Student: This site poses a mixed chemical problem: acids, lysines, greasy side chains and exposed backbone all share one patch. The target is a Clan AA aspartic protease from Archaea, perhaps only one domain of it, and the binder is an antibody Fv. Here are the sequences, numbered straight along each chain.
Target: MKGFFRLGSPIIELKIEGRKVEALLDTGFNGHILLPNSIIQELGLDQIGISDYVTASGDNSFTKVYAGKILFLEEEIEVPILSTDADFALAGMELFDSCKIMIERKKEIVEVVKSR
Starting binder: VH: EVQLQQSGPELVQPGASVKISCKTSGYNFLYGRIHWVKQSHGKSLEWIGGIKPRYDDASYKQSFKDKATLTVDKSSSTAYMELNSLTSEDSAVYYCATKRYKYWGQGTLVTVSA VL: DILLTQSPAILSVSPGERVSFSCRASQSILIGVHWFQQRINGSPRLLIEYANELASGIPSRFSGSGSGTDFTLTINSVESEDIADYYCQQALGIATTFGSGTKLEIK

Predicted complex (target, then binder):
């Protein structure tokens, strides 16, 4: 799959239950997909759990986890999707577990392929 | 505005089948599961099953697997539930709901005469 | 299957009173329960999601609380339009379970 750059950041297009979603390719995010709550509500995704994390203050925080089918590298797979109140989506390292990612920032090239 | 419009009341004989419609509008029909819920007179709500229209993918409560069949017509944005082999125990109001139960149909009364 | 038991079956209160509805689950529900109102001859109406999140368009006199197996719906000051049946719901995953229900009467 091929991505593009927006304002210096690598973007890929995901197809989540038929909806096209632009996601920031974020190697620092260790989940599959982080999705704006507005898009989750539009898609009516089923909730499958919650995920907890510790904030910088030491307080526990929770996010809701949903299930969604995505078309990724010509395969339809069901993945966990974390919610955010932000207006942008992330694609994280769990989604790319068996992938090679090539980024050439100056040429604005983003490519993702299956790893042999 | 999201709306779910169900077909009208049914009076049927034991052993017959009935097909209830749930016509949707005001949102993308392919987005989200459509659920079906039974409510017998004076009793609580009981989940029957749900269907994802995009995938034509139905899931059922175990007790309804041989009773109910869920289908969709994408061209008319309509979900259907067929109930077979009706008995007096199937007399109830039946609802469709979507967007994790945020939107409900008005209900369809099914009366199975003895 | 998770069983949701609501108590009492009937609540009778005067207008302006604070009322609380109890929902007890047979197993811990991590996401909490959702709450619905059903007026006579009406469809269920979503009030509260995830134990404590007020649904869009619902008056602020409604609130929810609880975790684990014990959940509460509260109406801070009951109004005559609140005459209805109230149901809790577990909806983690595809399947769902509704509680036994509590009828609210205004006296």
């Amino acid at each position: 799959m091929k991505g593009f750059f927006r304002l210096g950041s690598p973007i890929i297009e995901l197809k989540i239950e038929g909806r096209k979603v632009e996601a920031l390719l974020d190697t620092g995010f260790n989940g599959h997909i982080l999705l704006p709550n507005s898009i989750i509500q539009e898609l009516g995704l089923d909730q499958i759990g919650i995920s907890d994390y510790v904030t910088a203050s030491g307080d526990n925080s929770f996010t809701k986890v949903y299930a969604g089918k995505i078309l990724f590298l010509e395969e339809e797979i069901e993945v966990p999707i974390l919610s955010t109140d932000a207006d942008f989506a992330l694609a994280g390292m769990e989604l790319f577990d068996s992938c090679k990612i090539m980024i050439e920032r100056k040429k604005e090239i983003v490519e993702v392929v299956k790893s042999r | 505005e999201v709306q779910l419009q169900q077909s009208g009341p049914e009076l049927v004989q034991p052993g017959a089948s009935v097909k209830i419609s749930c016509k949707t509008s005001g949102y993308n029909f392919l987005y989200g599961r459509i659920h079906w819920v039974k409510q017998s007179h004076g009793k609580s709500l009981e989940w029957i099953g749900g269907i994802k229209p995009r995938y034509d993918d139905a899931s059922y409560k175990q007790s309804f697997k041989d009773k109910a069949t869920l289908t969709v017509d994408k061209s008319s944005s309509t979900a259907y539930m067929e109930l077979n082999s009706l008995t007096s125990e199937d007399s109830a109001v039946y609802y469709c709901a979507t967007k994790r139960y945020k939107y409900w149909g008005q209900g369809t009364l099914v009366t199975v005469s003895a | 299957d998770i069983l949701l038991t609501q108590s009492p079956a009937i609540l009778s209160v005067s207008p302006g009173e604070r009322v609380s509805f109890s929902c007890r689950a047979s197993q811990s529900i991590l996401i909490g329960v959702h709450w619905f109102q059903q007026r006579i001859n009406g469809s269920p109406r979503l009030l509260i999601e995830y134990a404590n999140e007020l649904a869009s368009g619902i008056p602020s006199r409604f609130s929810g609380s609880g975790s684990g197996t014990d959940f509460t719906l509260t109406i801070n000051s009951v109004e005559s339009e609140d005459i209805a049946d109230y149901y809790c719901q577990q909806a983690l995953g595809i399947a769902t379970t509704f509680g036994s229900g509590t009828k609210l009467e205004i006296k």

Tutor: Remember that every structure and every effect here is computed from modelled interfaces; no experiment stands behind them. On the target, E17, E42 and D46 offer negative charge, K64 and K69 positive charge, and L43, I48, I50 and F62 greasy surface.

Student: Start with heavy-chain Y55 in CDR-H2, which packs against the target's E17 and K69. What's heavy-chain Y55->N likely to do to binding?

Tutor: Likely diminish it, by a large margin, so the starting design stays. The model can't place the variant reliably, so no new contacts can be read. A plausible reason is that asparagine is smaller and lacks the ring that covers E17 and K69.

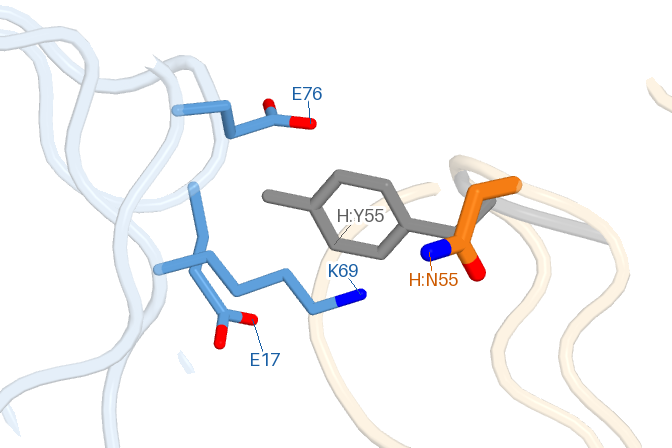
Heavy-chain Y55->N near the target's E17, K69 and E76, with the old side chain gray, the new one orange and the target blue. In every panel, a dashed line is a polar contact in that particular model; a bond that most other predictions lack is treated as absent in the text.

Student: Next, four edits together: heavy-chain Y31->L, G32->A and D57->F, plus light-chain Y50->G. Y31 packs on the target's R19, E42 and L43; G32 pairs backbone to backbone with L43; D57 only grazes K69; Y50 hydrogen-bonds to Q47 and Y66 and packs on Q47 and K64. Do they leave the predicted affinity intact?

Tutor: No, predicted affinity drops sharply, and the best design so far is unchanged. The variant has no dependable pose. Two aromatic side chains disappear at once, which may matter, but the round can't say which edit does the harm.

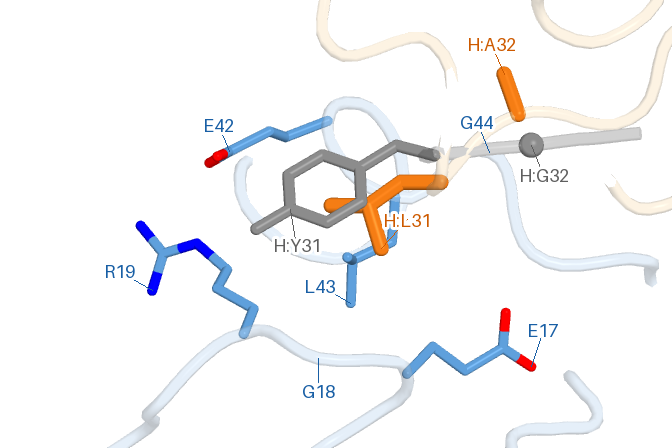
Heavy-chain Y31->L and G32->A beside the target's E17, G18, R19, E42, L43 and G44.

Student: Light-chain G93 in CDR-L3 makes a backbone-to-backbone hydrogen bond with the target's Q47. Is light-chain G93->S expected to be affinity-enhancing or affinity-reducing?

Tutor: Expected to be reducing, plainly though not drastically; the edit is dropped. S93 holds no steady contact with the target. Light-chain L92 also loses its packing on I48, while light-chain L30 gains some on I50. Perhaps even a small added side chain disturbs this tight spot, but that is only an inference.

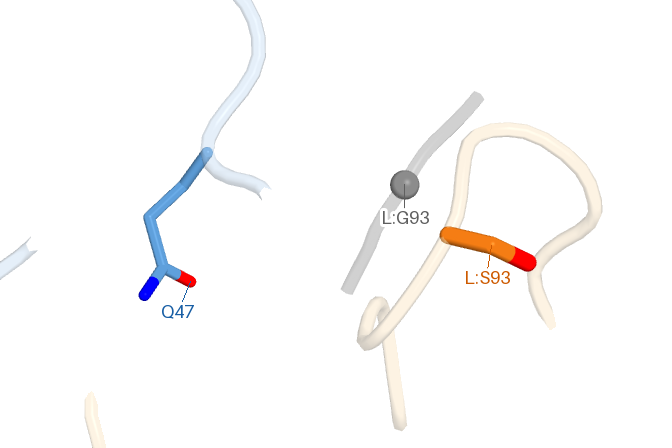
Light-chain G93->S beside the target's Q47.

Student: Heavy-chain R33 in CDR-H1 forms a salt bridge with the target's D46. Would you keep the heavy-chain R33->S variant or drop it?

Tutor: Drop it; predicted binding suffers badly. No trustworthy pose comes back, but serine has no charge to answer D46, and that is the likeliest reason.

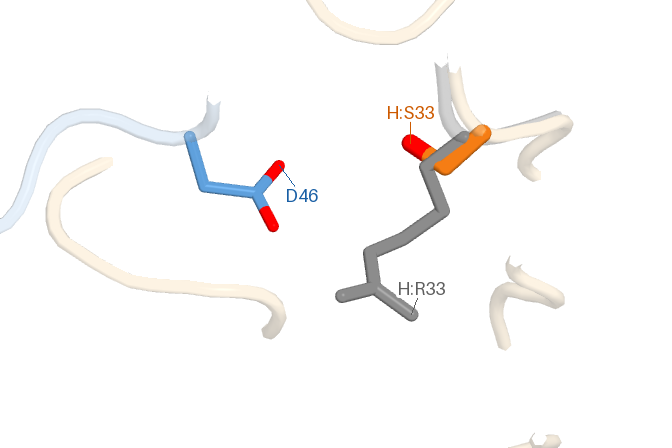
Heavy-chain R33->S beside the target's D46.

Student: Light-chain L30 in CDR-L1 barely reaches the target's I50. What's light-chain L30->N likely to do to binding?

Tutor: Likely enhance it, so this becomes the best design so far. N30 now packs on I50 and F62, and light-chain I94 packs on D46. L92 moves from I48 to I50, light-chain I31 lets go of Q47, and G93 loses its backbone bond to Q47. So that bond isn't indispensable. Why a polar residue does well beside greasy ones isn't obvious; the fuller packing may be the reason.

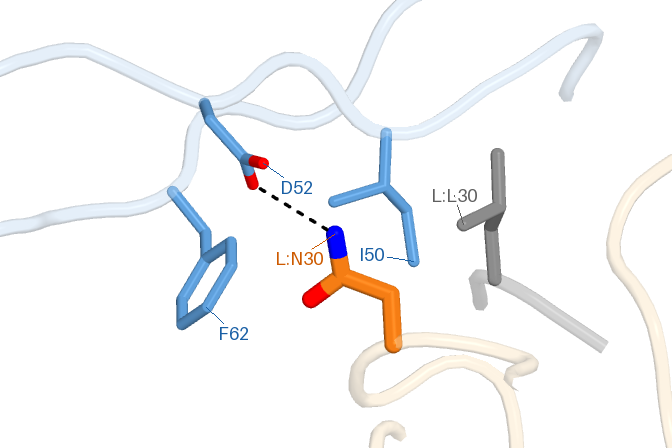
Light-chain L30->N beside the target's I50, D52 and F62.

Student: Now heavy-chain Y31->N, Y55->R and R100->Q come with light-chain I31->T. Y31 covers E42 and L43, and Y55 covers E17 and K69. R100, in CDR-H3, hydrogen-bonds to the backbone of L45 and packs on Y66, while I31 packs on I50 and F62. Does this set leave the predicted affinity intact?

Tutor: No, predicted affinity falls steeply, and the L30->N design remains the best. The model offers no pose to trust. Losing two rings and a greasy side chain could weaken the packing, but the blame can't be divided among four edits.

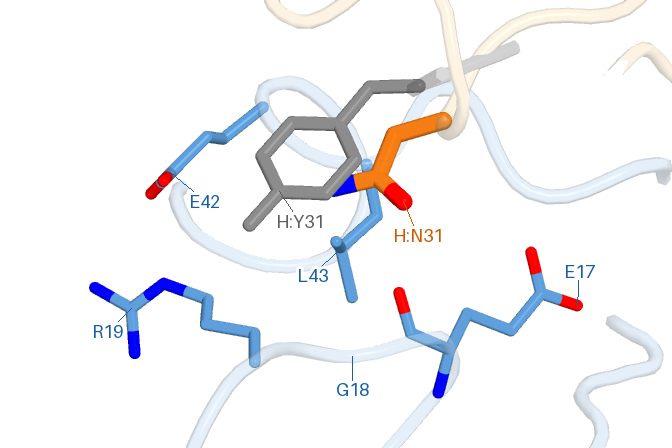
Heavy-chain Y31->N beside the target's E17, G18, R19, E42 and L43.

Student: Heavy-chain K99 in CDR-H3 hydrogen-bonds to the backbone of the target's E42. Is heavy-chain K99->R, which keeps the charge, expected to be affinity-enhancing or affinity-reducing?

Tutor: Expected to be strongly reducing, so K99 stays for now. R99 bonds to Q41 and packs on G44 instead. K52 reaches D46, Y55 bonds to E17, and light-chain A91 bonds to Q47 through its backbone. In exchange, Y31 and G32 lose L43, and R54 loses the backbone of E17. The larger arginine may unsettle its neighbours in this setting.

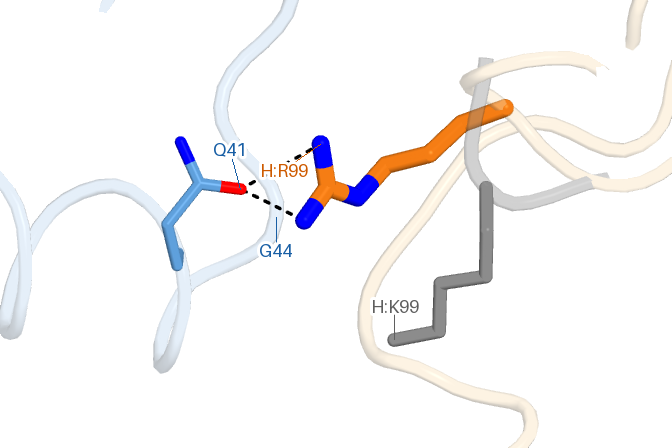
Heavy-chain K99->R beside the target's Q41 and G44.

Student: Another set: heavy-chain R33->Y, with light-chain I31->V, E53->K and A91->N. R33 salt-bridges D46, I31 packs on I50 and F62, E53 salt-bridges K64, and A91 hardly meets Q47. Would you keep the variant or drop it?

Tutor: Drop it; predicted binding suffers greatly. No pose is reliable enough to read. Tyrosine can't supply R33's charge, and K53 would put a positive charge near K64, so either could hurt. The round doesn't separate them.

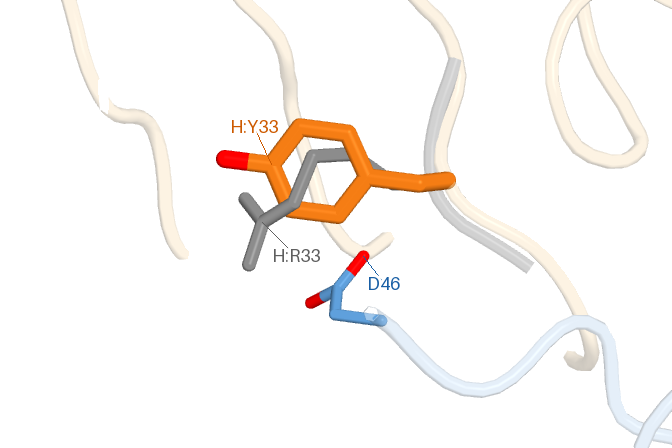
Heavy-chain R33->Y beside the target's D46.

Student: Then four heavy-chain edits: Y31->I, K52->T, Y55->F and R100->G. Y31 packs on E42 and L43, K52 salt-bridges E17, Y55 packs on E17 and K69, and R100 bonds to the backbone of L45 and packs on Y66. What's this set likely to do to binding?

Tutor: Likely diminish it, again by a lot, and the best design so far holds. With no credible pose, the contacts explain nothing directly. Threonine's lack of charge opposite E17 is one suspect among four.

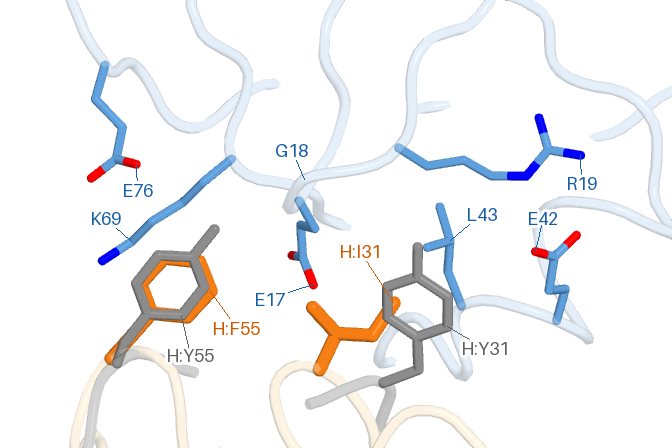
Heavy-chain Y31->I and Y55->F beside the target's E17, G18, R19, E42, L43, K69 and E76.

Student: Next come heavy-chain K52->H and R100->H with light-chain Y50->I and I94->D. K52 and R100 have the contacts I just gave; Y50 bonds to Q47 and Y66 and packs on Q47 and K64; I94 packs on D46. Is the predicted affinity left intact?

Tutor: No, it drops heavily, and nothing is carried forward. The variant can't be placed with confidence. D94 would bring an acid towards the acidic D46, a likely mismatch, though the other three edits may share the cost.

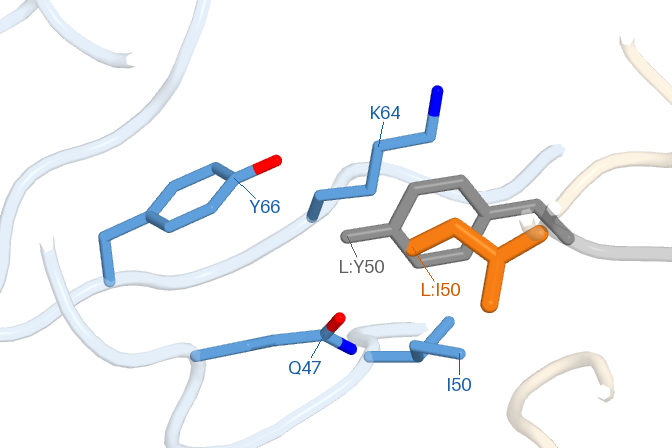
Light-chain Y50->I beside the target's Q47, I50, K64 and Y66.

Student: Let's isolate heavy-chain R100, with its bond to the L45 backbone and its packing on Y66. Is heavy-chain R100->G expected to be affinity-enhancing or affinity-reducing?

Tutor: Expected to be neither, so the best design so far keeps R100. G100 has no steady contact, but Y55 now packs on E76, heavy-chain K102 bonds to Q41, and G93 regains its backbone bond with Q47. Those gains may offset the loss. It also suggests that R100->G alone didn't sink the earlier set.

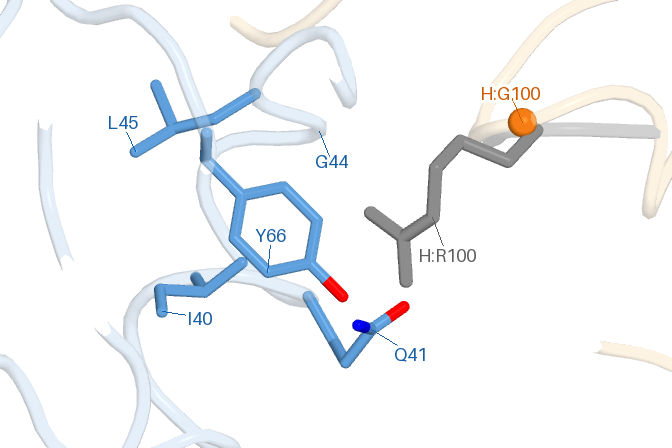
Heavy-chain R100->G beside the target's I40, Q41, G44, L45 and Y66.

Student: Same position, same old contacts. Would you keep the heavy-chain R100->Q variant or drop it?

Tutor: Keep it; predicted binding improves, and this is the new best. Q100 still bonds to the backbone of L45 but packs on Q47 rather than Y66. Light-chain H34 gains a bond to Q47, and G93 regains its own. A polar side chain without charge seems to suffice here.

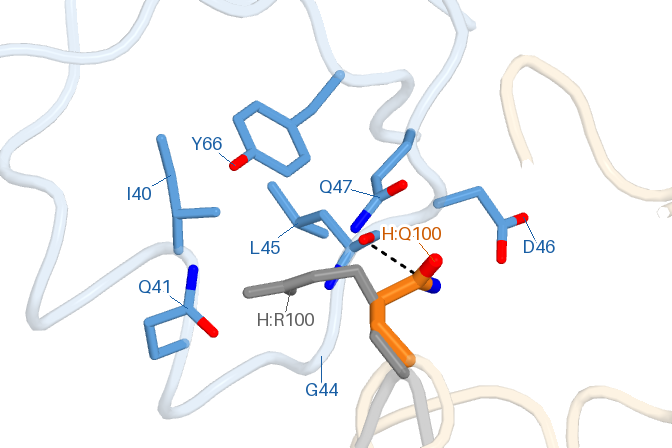
Heavy-chain R100->Q beside the target's I40, Q41, G44, L45, D46, Q47 and Y66.

Student: Now heavy-chain D57->E and K99->R join light-chain G32->A and L92->A. D57 barely meets K69, K99 bonds to the backbone of E42, light-chain G32 has no steady contact, and L92 packs on G49 and I50. What's this set likely to do to binding?

Tutor: Likely enhance it, so all four edits are carried forward. E57 now salt-bridges K69, perhaps because glutamate is longer than aspartate. R99 bonds to the backbone of both Q41 and E42. A32 and A92 touch the target only lightly. R33 adds packing on D46, Y55 packs on E76, and A91 pairs with the backbone of G49, while G93 loses Q47 again. No single edit earns the credit, and K99->R fares differently here than it did alone in an earlier background.

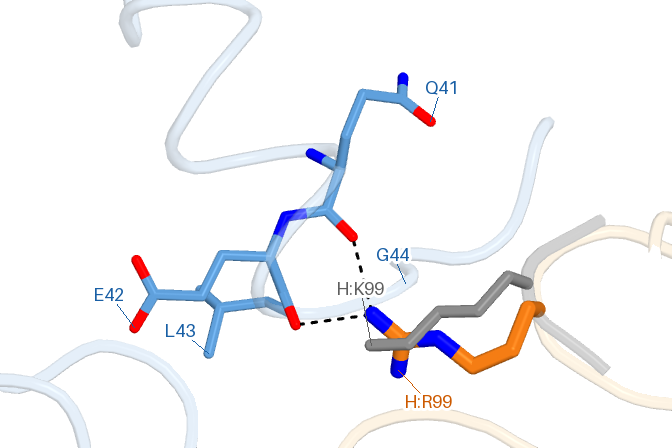
Heavy-chain K99->R beside the target's Q41, E42, L43 and G44.

Student: On top of that, try heavy-chain R54->T and R99->F with light-chain A32->Y and G93->R. R54 bonds to the backbone of E17 and packs on E17 and G18; R99 bonds to the backbone of Q41 and E42; A32 grazes G49 and I50; G93 grazes Q47 and I48. Does the predicted affinity stay intact?

Tutor: No, predicted affinity plunges, and the best design so far stays. There is no dependable pose. Phenylalanine can't replace R99's hydrogen bonds, and two bulky residues enter the light chain where small ones sat. Any of these might be responsible.

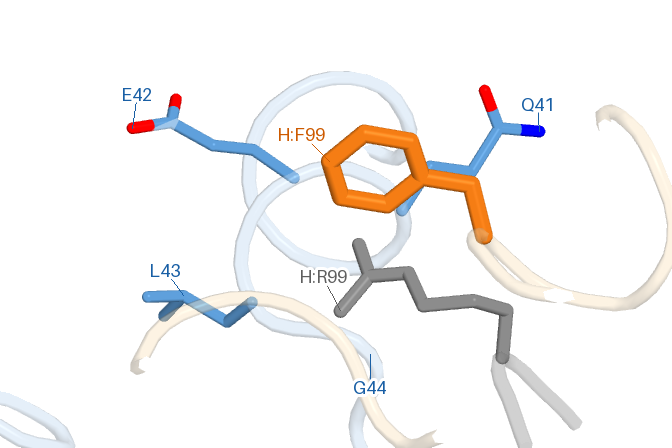
Heavy-chain R99->F beside the target's Q41, E42, L43 and G44.

Student: Heavy-chain Y31 packs on E42 and L43. Is heavy-chain Y31->F, which only removes the hydroxyl, expected to be affinity-enhancing or affinity-reducing?

Tutor: Expected to be neither, so Y31 stays. F31 packs on the same two residues, which suggests that the ring matters more than the hydroxyl.

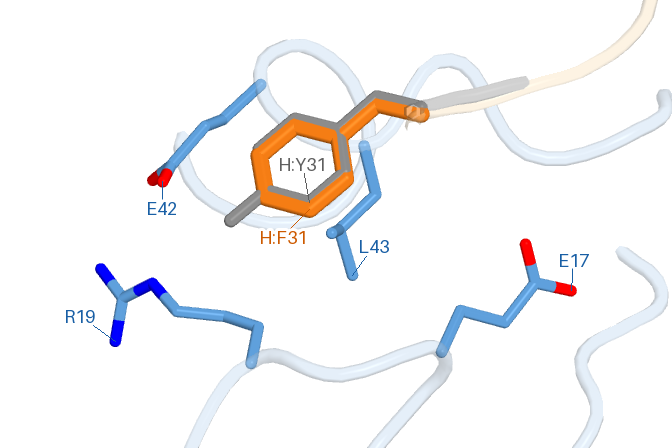
Heavy-chain Y31->F beside the target's E17, R19, E42 and L43.

Student: And heavy-chain K52->N with light-chain N30->Y, E53->D and A92->Y? K52 salt-bridges E17, N30 packs on I50 and F62, E53 salt-bridges K64, and A92 lightly touches I48 and G49. Would you keep the variant or drop it?

Tutor: Drop it; predicted binding suffers severely. The pose is too uncertain to read. Asparagine lacks K52's charge, and aspartate is shorter than glutamate, but the four effects can't be untangled.

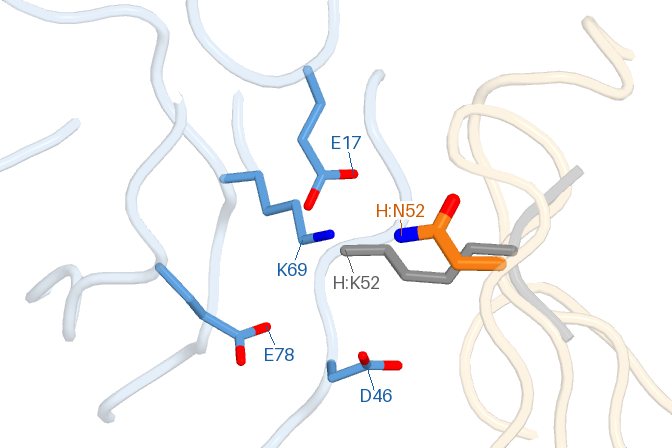
Heavy-chain K52->N beside the target's E17, D46, K69 and E78.

Student: So which design finishes best?

Tutor: The one carrying heavy-chain D57->E, K99->R and R100->Q with light-chain L30->N, G32->A and L92->A. It is predicted to be far better than the start, though whether it really binds is unknown.
Final binder: VH: EVQLQQSGPELVQPGASVKISCKTSGYNFLYGRIHWVKQSHGKSLEWIGGIKPRYDEASYKQSFKDKATLTVDKSSSTAYMELNSLTSEDSAVYYCATRQYKYWGQGTLVTVSA VL: DILLTQSPAILSVSPGERVSFSCRASQSINIAVHWFQQRINGSPRLLIEYANELASGIPSRFSGSGSGTDFTLTINSVESEDIADYYCQQAAGIATTFGSGTKLEIK

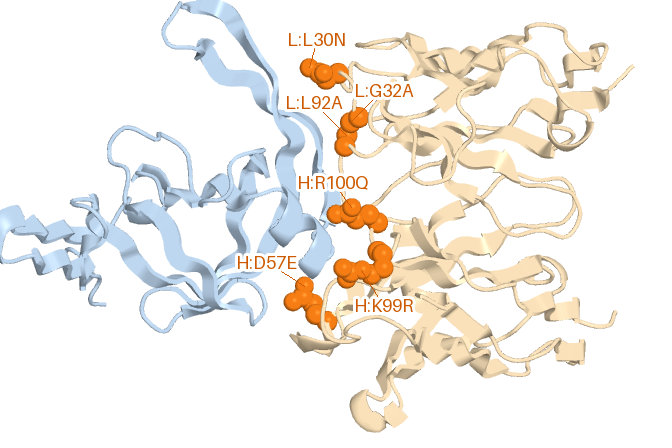
The whole final complex, with the target pale blue, the binder pale orange and the side chains that differ from the start shown as orange spheres.

Student: What does this target want from a binder, then?

Tutor: On the heavy chain, the predictions favor an aromatic ring at 31 over E42 and L43, and tyrosine at 55 over E17 and K69. They favor arginine at 33 to meet D46; serine alone there costs a great deal. Lysine at 52 suits E17, and arginine at 54 suits the E17 and G18 loop, but their replacements were only tried in groups. Position 100 is forgiving: glycine holds level, and glutamine does better. Arginine at 99 depends on its surroundings, and glutamate at 57 looks useful opposite K69, though it arrived with other edits.

Student: And on the light chain?

Tutor: The predictions favor asparagine at 30 beside I50 and F62, and glycine rather than serine at 93. With less certainty, since these were tested only in groups, keep tyrosine at 50 near Q47 and K64, glutamate at 53 for K64, a greasy residue at 31 near I50, and small residues at 32 and 92. Avoid removing the charge that meets D46 or the ring at heavy-chain 55, and be wary of placing like charges together or bulk where the light chain sits close.